# Fitting a minibinder to a thioesterase domain

A phenylalanine is the only aromatic residue at this site on the target, a thioesterase domain-containing protein from Alphaproteobacteria. Around it lie strands carrying leucine, valine, lysine and arginine, and a short glycine-asparagine-alanine loop. The binder is a helical minibinder of 76 residues. All structures and binding effects here are inferred by computation, not observed in experiments.

Target sequence: MTVEFLDYTEGSDRHYHDMLGYKMTEWREGYVRLEMDVQPRHRQRGSFTHGGILMGLLDIAGLLSNLYDKRDKVETLTLALSTNFLAAVHSKRVAAIGEATKAGNAVYFANSKVIDIASDTVLATAQGTFRIRPKKNPELPSPTDP

Starting binder: SEEELEQELKELREIADELVKDPKDALYAKQARQALRLVGTYEPESEEEREELEELFAEIEEDYYEFLEEVKRRNQ

Predicted starting complex, target first:
Amino acid sequence: MTVEFLDYTEGSDRHYHDMLGYKMTEWREGYVRLEMDVQPRHRQRGSFTHGGILMGLLDIAGLLSNLYDKRDKVETLTLALSTNFLAAVHSKRVAAIGEATKAGNAVYFANSKVIDIASDTVLATAQGTFRIRPKKNPELPSPTDP
Amino acid sequence: SEEELEQELKELREIADELVKDPKDALYAKQARQALRLVGTYEPESEEEREELEELFAEIEEDYYEFLEEVKRRNQ
């Protein structure tokens, strides 16, 4: 099912979530896990996964890691994401894990990683800095909603 | 200016170096200063963007001083 992310589609045909095709499998204070089946649309020439797909997962996992129980109350924006690509990705299924490290009132920081589910190999990592602020009007979409 | 920004960041680092002993707190202080540098060096394309960046900078700086006060209380 794809119900939750459609609630963010005010005037938009698609969410970024729909374009990637991940599912959230765990979400709690300071932690998120996303899983994704790797599809032909995620691959580049030579059949391994495009680095941009990994960056997207790393960004979203980092961003969501601090949003448990407050997603509808805040707006967020990625300010910086520093990424290391550790291995070529031939995986059939990947997980992205985000862990918030510290949150202030204006920004928070999180680490994220993408792993090959079958082998538990770390494929990429990131350190992210995210702006966070209360929504002025909670009925309007945020440009950075997943 | 870039000179004023770097002087302020140096002062913030020196205060944190004196007060902060816990590695997790030290990591936060470093990351917050990096965020201040990022925001402070970004070149705005409009007056509206400049005002927004100045507000964000001030908010991060306020968070930093609140953090230092919290650390100071925990050390007592």
């Amino acid at each position: 099912m794809t119900v939750e992310f459609l609630d963010y589609t005010e005037g938009s045909d698609r969410h970024y979530h729909d374009m990637l095709g991940y599912k959230m499998t765990e979400w709690r204070e300071g932690y998120v896990r996303l899983e994704m089946d790797v599809q032909p649309r995620h691959r580049q020439r030579g059949s391994f996964t495009h680095g941009g797909i990994l960056m997207g997962l790393l960004d979203i996992a980092g961003l969501l890691s601090n949003l448990y129980d407050k997603r509808d109350k805040v707006e967020t924006l990625t300010l910086a994401l520093s990424t290391n690509f550790l291995a070529a990705v031939h995986s059939k299924r990947v997980a992205a894990i985000g862990e918030a490290t510290k949150a202030g009132n204006a920004v928070y920081f999180a680490n994220s990683k993408v792993i090959d589910i079958a082998s538990d190999t770390v494929l990429a990592t990131a350190q992210g800095t995210f702006r966070i602020r209360p929504k002025k009007n909670p009925e309007l979409p945020s440009p950075t909603d997943p | 200016s870039e000179e004023e920004l770097e002087q302020e960041l140096k002062e913030l680092r020196e205060i944190a170096d004196e007060l902060v002993k816990d590695p997790k707190d030290a990591l936060y202080a470093k990351q917050a200063r990096q965020a201040l540098r990022l925001v402070g060096t970004y070149e705005p394309e409009s007056e509206e963007e400049r005002e927004e960046l100045e507000e964000l900078f001030a908010e991060i700086e306020e968070d930093y001083y609140e953090f230092l006060e919290e650390v100071k209380r925990r050390n007592q």

Initially, binder helix 2 rests Y28, Q31 and A35 against target F109, and L38 against target L79. Helix 3 brings L56 to target R131, I60 to target V107, and D63 and E66 to the loop. Every swap is in the binder, and each trial builds on the best design so far.

## The outer positions

Q: In trial 1, can the L5I and T41R variant out-bind the starting design?

A: No, it is predicted to tie. Neither position, on helices 1 and 2 respectively, touches the target steadily before or after, so the interface gains nothing. The starting design stays.

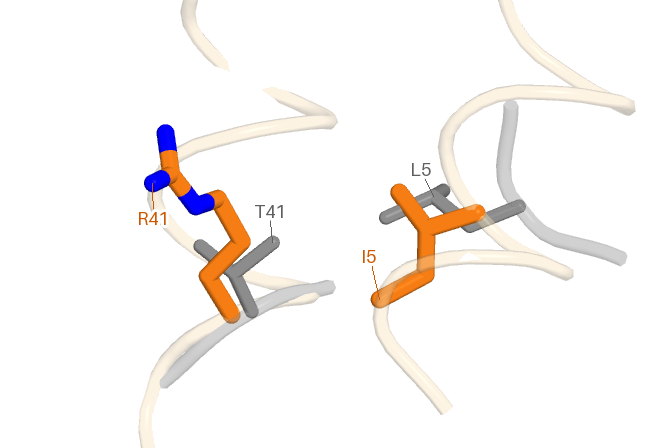
L5I and T41R, with old side chains gray and new ones orange; target residues, blue in close-ups, are too distant to appear here. In every panel, a dashed line is a polar contact in that particular model; the text counts only contacts that most of the models share.

## The target loop and its neighbors

Q: Can you tell whether trial 2, E52Y with D63H, improves or worsens predicted binding?

A: It worsens it greatly, and the binder has no reliable placement. E52 only grazes target R131 and R133, but D63 lies against target G104 and N105, hydrogen-bonding to N105 and the backbone of N105 and A106. A small carboxylate suits a loop's backbone NH groups, and histidine probably cannot copy it, though E52Y may contribute.

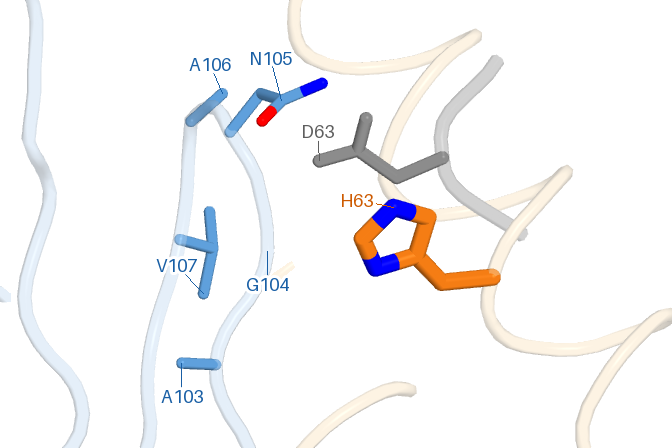
D63H beside target residues A103 to V107.

Q: Does trial 3, A35I with E66I, leave predicted binding better or worse?

A: Worse, with an uncertain binding position. Branched isoleucine may crowd target F109 where A35 fits, and it cannot make the hydrogen bond from E66 to target N105. Either could matter.

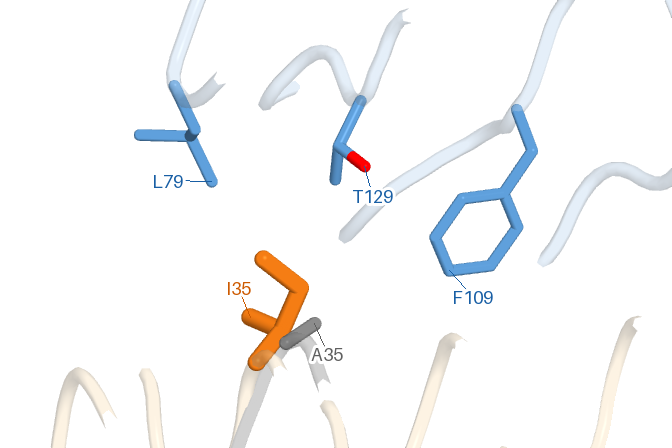
A35I with target L79, F109 and T129.

Q: Hypothetically, would I60M with D63E, trial 4, make this binder worse or better?

A: Worse, the prediction says, and no dependable complex emerges. Methionine replaces the isoleucine against target V107. Glutamate keeps the charge of D63 but adds a carbon, which may push the carboxylate past its partners in the loop.

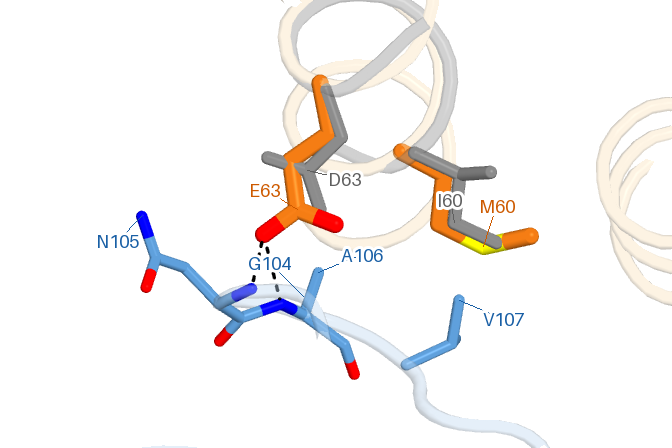
D63E and I60M beside target G104, N105, A106 and V107.

Q: Any binding penalty from E18K with I60M in trial 5?

A: None is predicted, and no bonus either. Position 18 on helix 1 stays clear of the target, and M60 meets target V107 as isoleucine does. This tolerance points to D63E as the likelier problem in trial 4. The starting design remains the best so far.

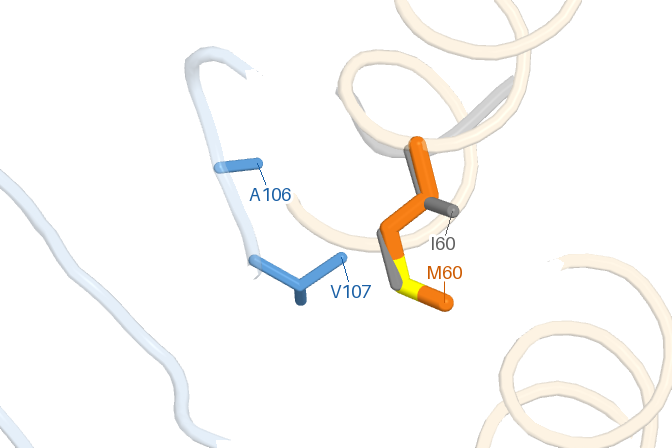
I60M next to target A106 and V107.

## Helix 3 along the strands and loop

Q: In trial 6, can the E11K and L56F variant out-bind the best design so far?

A: Yes, it is predicted to. Position 11 on helix 1 has no steady contact either way. L56 reaches only target R131, whereas F56 also meets target L79, A106 and V107. The broad ring plausibly covers that nonpolar patch while lying against the arginine. Both swaps carry forward.

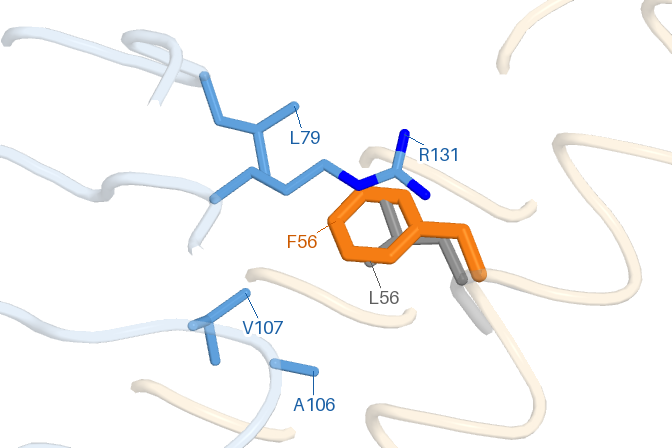
L56F among target L79, A106, V107 and R131.

Q: Can you tell whether I60L with E66T, trial 7, improves or worsens computed binding?

A: It worsens it sharply, leaving the binder's position unresolved. Leucine branches differently from isoleucine and may fit target V107 less well than either it or flexible methionine. Threonine may be too short to replace the bond from E66 to target N105.

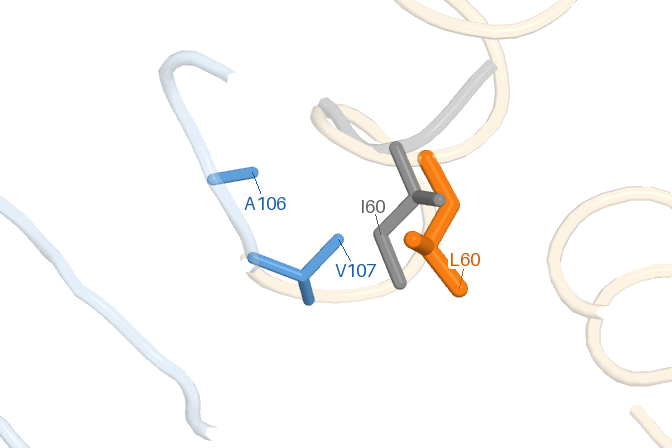
I60L near target A106 and V107, with the variant laid onto the earlier design's pose.

Q: Does trial 8, Y28E with D63T, leave modelled binding better or worse than the best design so far?

A: Far worse, with no trustworthy arrangement. Y28 lies against target K102 and F109. Glutamate could in principle pair with that lysine, but it gives up the ring, while threonine removes the carboxylate that grips the loop backbone.

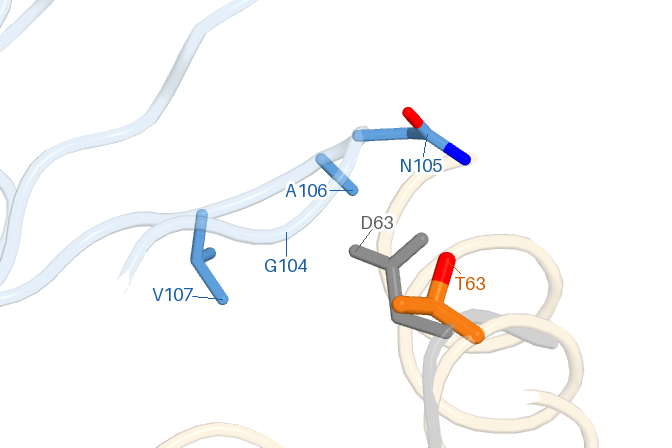
D63T by target G104 to V107, with the variant overlaid on the earlier design's pose.

Q: Would Y28L with D63Y, trial 9, make this binder worse or better?

A: Much worse in the prediction, and its placement is unclear. Leucine keeps position 28 nonpolar but offers target K102 and F109 no flat face. Tyrosine at 63 is probably too bulky to bond with the loop as aspartate does. Since position 63 changes too, the cost of losing Y28 remains unknown.

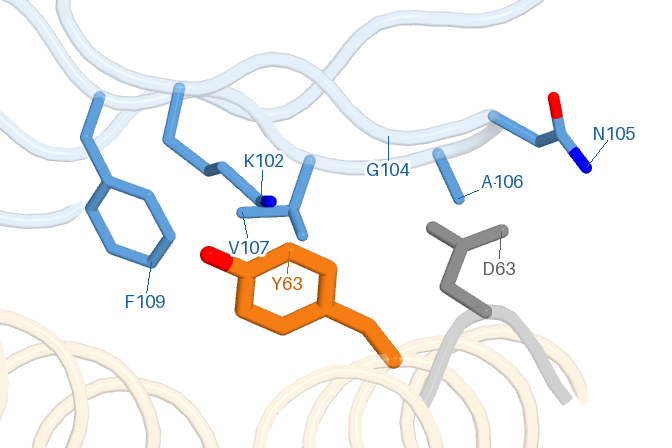
D63Y with target K102, G104 to V107, and F109.

Q: Any binding penalty from F56Y with E59V in trial 10?

A: Yes, a large predicted penalty, with no settled fit. Tyrosine adds a hydroxyl to the ring lying on target L79, A106, V107 and R131, and burying it without a partner would be costly. Valine also removes the charge of E59, which only brushes target A106 and R131.

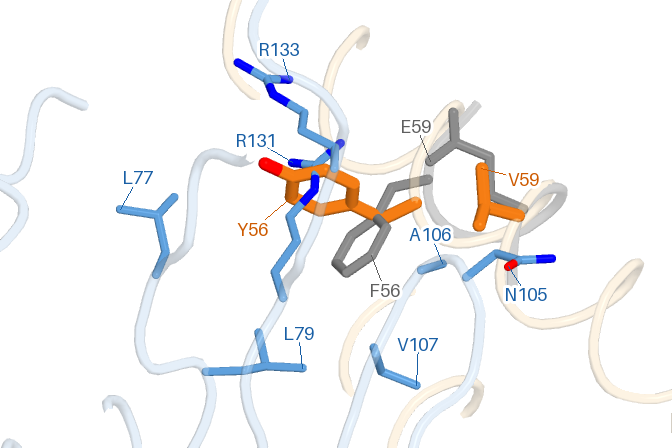
F56Y and E59V near target L79, A106, V107 and R131, with the variant laid onto the earlier design's pose.

Q: In trial 11, can the F56Y and E59L variant out-bind the best design so far?

A: No, it is predicted to fall far short, again without a clear placement. A longer nonpolar residue at 59 brings no rescue. Both this variant and the previous one add the hydroxyl and lose the acid near target R131, so they cannot separate those effects.

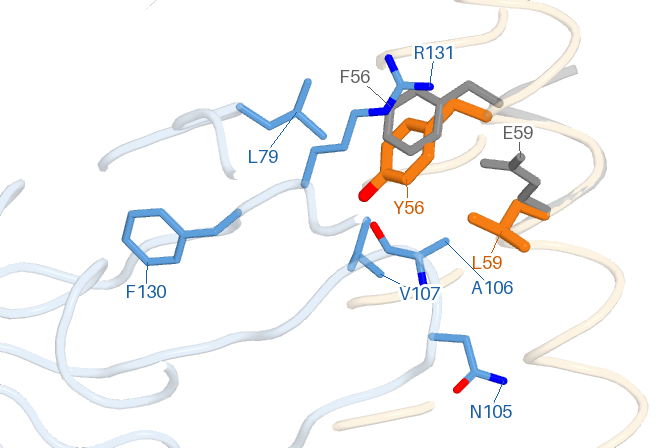
F56Y and E59L near target L79, A106, V107 and R131, with the variant overlaid on the earlier design's pose.

## Helices 2 and 3 across the site

Q: Can you tell whether Q31H with L38E, trial 12, improves or worsens predicted binding?

A: It worsens it markedly, and the complex is poorly defined. Histidine puts a rigid ring where flexible Q31 meets target F109. Glutamate puts a charge where L38 touches target L79, a likely mismatch, though neither swap is tested alone.

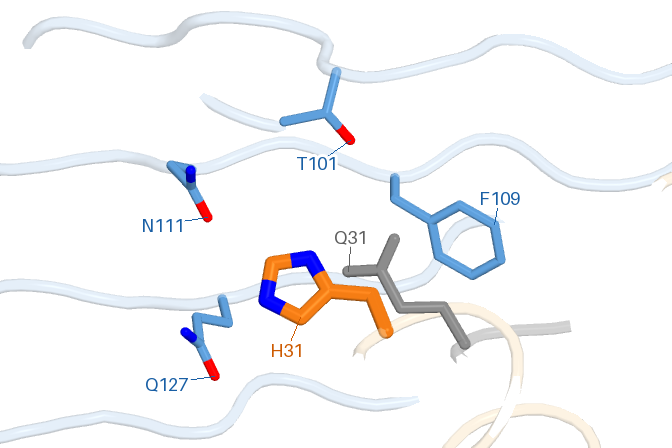
Q31H with target T101, F109, N111 and Q127.

Q: Does trial 13, Y28Q with F56E, leave computed binding better or worse?

A: Far worse, with no reliable fit. Two rings go at once, one from target K102 and F109 and one from the patch around target V107. Glutamate might attract target R131, but it is a poor cover for the nonpolar residues next door.

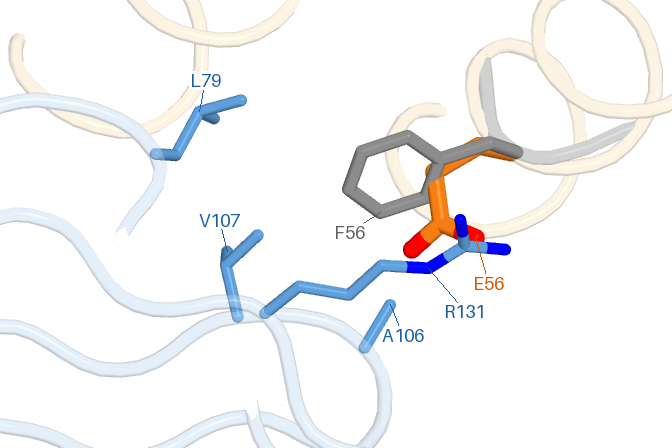
F56E by target L79, A106, V107 and R131, with the variant laid onto the earlier design's pose.

Q: Hypothetically, would I60L with D63M, trial 14, make this binder worse or better?

A: Much worse, as modelled, and where it sits is uncertain. Methionine cannot reproduce the aspartate's hydrogen bonds to the loop, and leucine reshapes the contact with target V107. Both trials containing I60L fare poorly, but each also alters a loop contact.

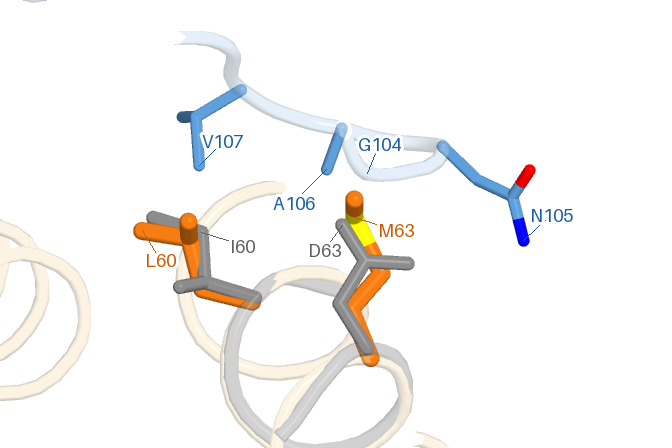
D63M and I60L beside target G104 to V107, with the variant overlaid on the earlier design's pose.

Q: Any binding penalty from Q31M with F56Y in trial 15?

A: Yes, a heavy one is predicted, with no dependable placement. Methionine seems a reasonable replacement for Q31 against target F109. Tyrosine at 56 now accompanies a large loss even with E59 intact, which strengthens the suspicion against its hydroxyl without proving it.

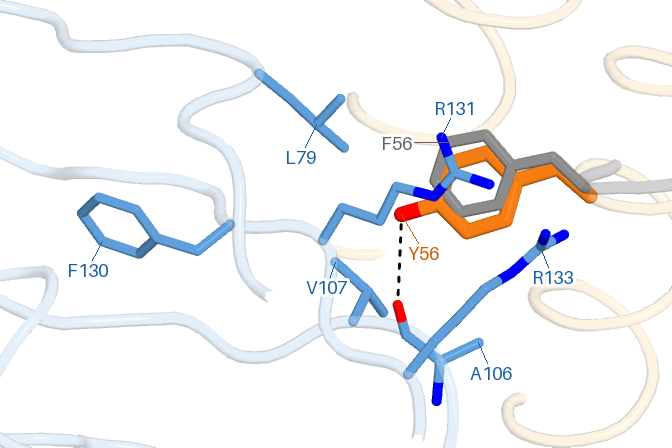
F56Y among target L79, A106, V107, F130, R131 and R133.

Q: In trial 16, can the Q31Y and F56Q variant out-bind the best design so far?

A: No, its predicted binding is far weaker and its position unresolved. Tyrosine brings extra bulk to the contact with target F109, while glutamine puts a polar amide where F56 covers target L79 and V107. Whatever a ring at 31 offers, the pair loses overall.

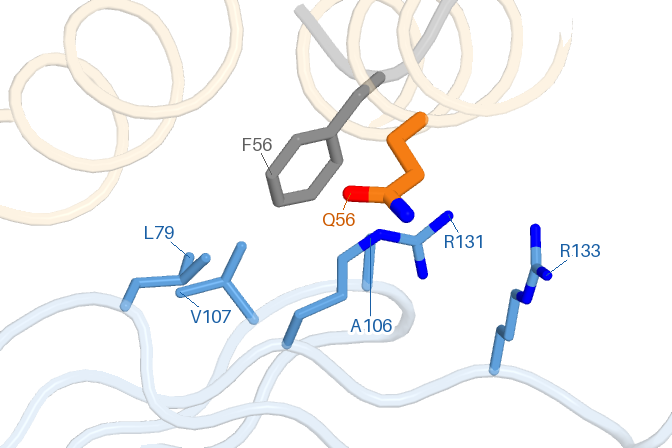
F56Q with target L79, A106, V107, R131 and R133.

Q: Can you tell whether A32F with E62K, trial 17, improves or worsens predicted binding?

A: It improves it greatly. A32 hardly reaches target F109, whereas F32 nestles against target K102, V107 and F109, probably filling space that alanine leaves empty. Position 62 on helix 3 has no steady contact before or after, so the ring is the likelier cause.

The neighbors adjust too. Binder Y28 trades target F109 for T101, binder F67 meets target K102, and binder D63 gains a hydrogen bond to the backbone of target V107. Both swaps carry forward.

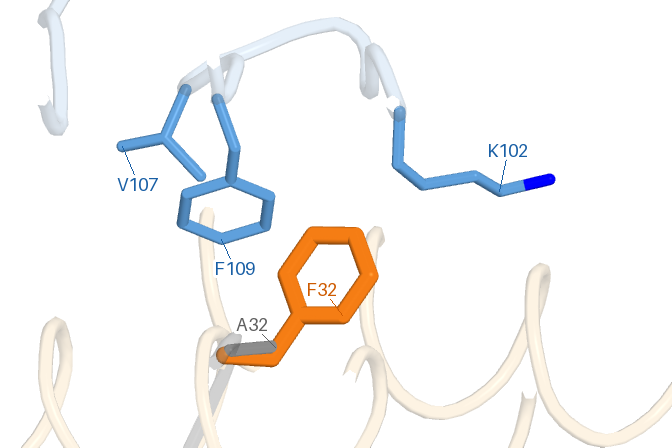
A32F with target K102, V107 and F109.

Q: Does trial 18, V20I with F56L, leave modelled binding better or worse than the best design so far?

A: Worse. Position 20, in a binder loop, makes no steady contact either way. Leucine at 56 keeps target R131 but loses L79, A106 and V107, and binder D63 no longer rests against target A106. This mirrors trial 6 and supports the value of the ring.

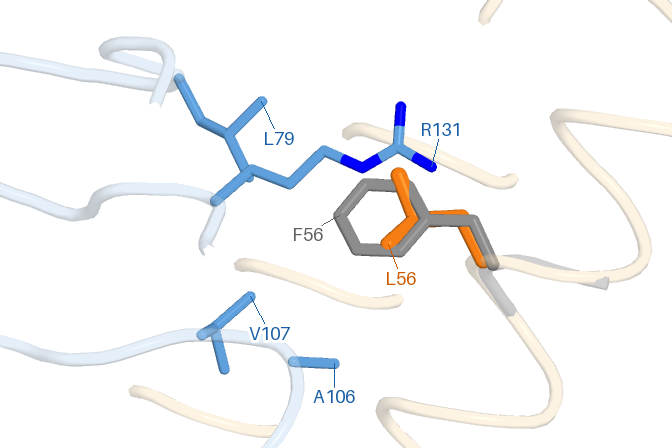
F56L among target L79, A106, V107 and R131.

## The whole interface

The best design overall comes from trial 17 and carries E11K, A32F, L56F and E62K. It is predicted to bind far better than the start, with a confidently modelled interface.

Final binder: SEEELEQELKKLREIADELVKDPKDALYAKQFRQALRLVGTYEPESEEEREELEEFFAEIEKDYYEFLEEVKRRNQ

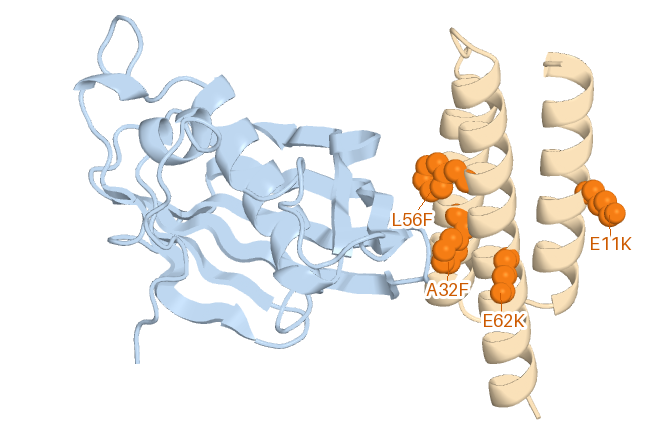
The final complex, with the target pale blue, the binder pale orange and side chains that differ from the start as orange spheres.

The predictions favor two phenylalanines flanking target V107: binder F32, which also meets target K102 and F109, and binder F56, which also meets target L79, A106 and R131. Between them, position 60 suits isoleucine, and methionine looks tolerated. At the target loop they favor a short acid, D63, bonding to the backbone of N105, A106 and V107, with E66 reaching N105.

Around this core, binder Y28 rests on target T101 and K102, Q31 on target F109, and L38 on target L79. Binder F67 also lies against target K102, which forms a salt bridge with binder E70.

The predictions disfavor replacing D63, even with glutamate, and putting smaller or more polar residues at 56, even tyrosine. They also caution against charge at 38, extra bulk at 35 and losing the ring at 28. Because every swap comes in a pair, these preferences remain inferences, firmest where several trials agree, at positions 56 and 63.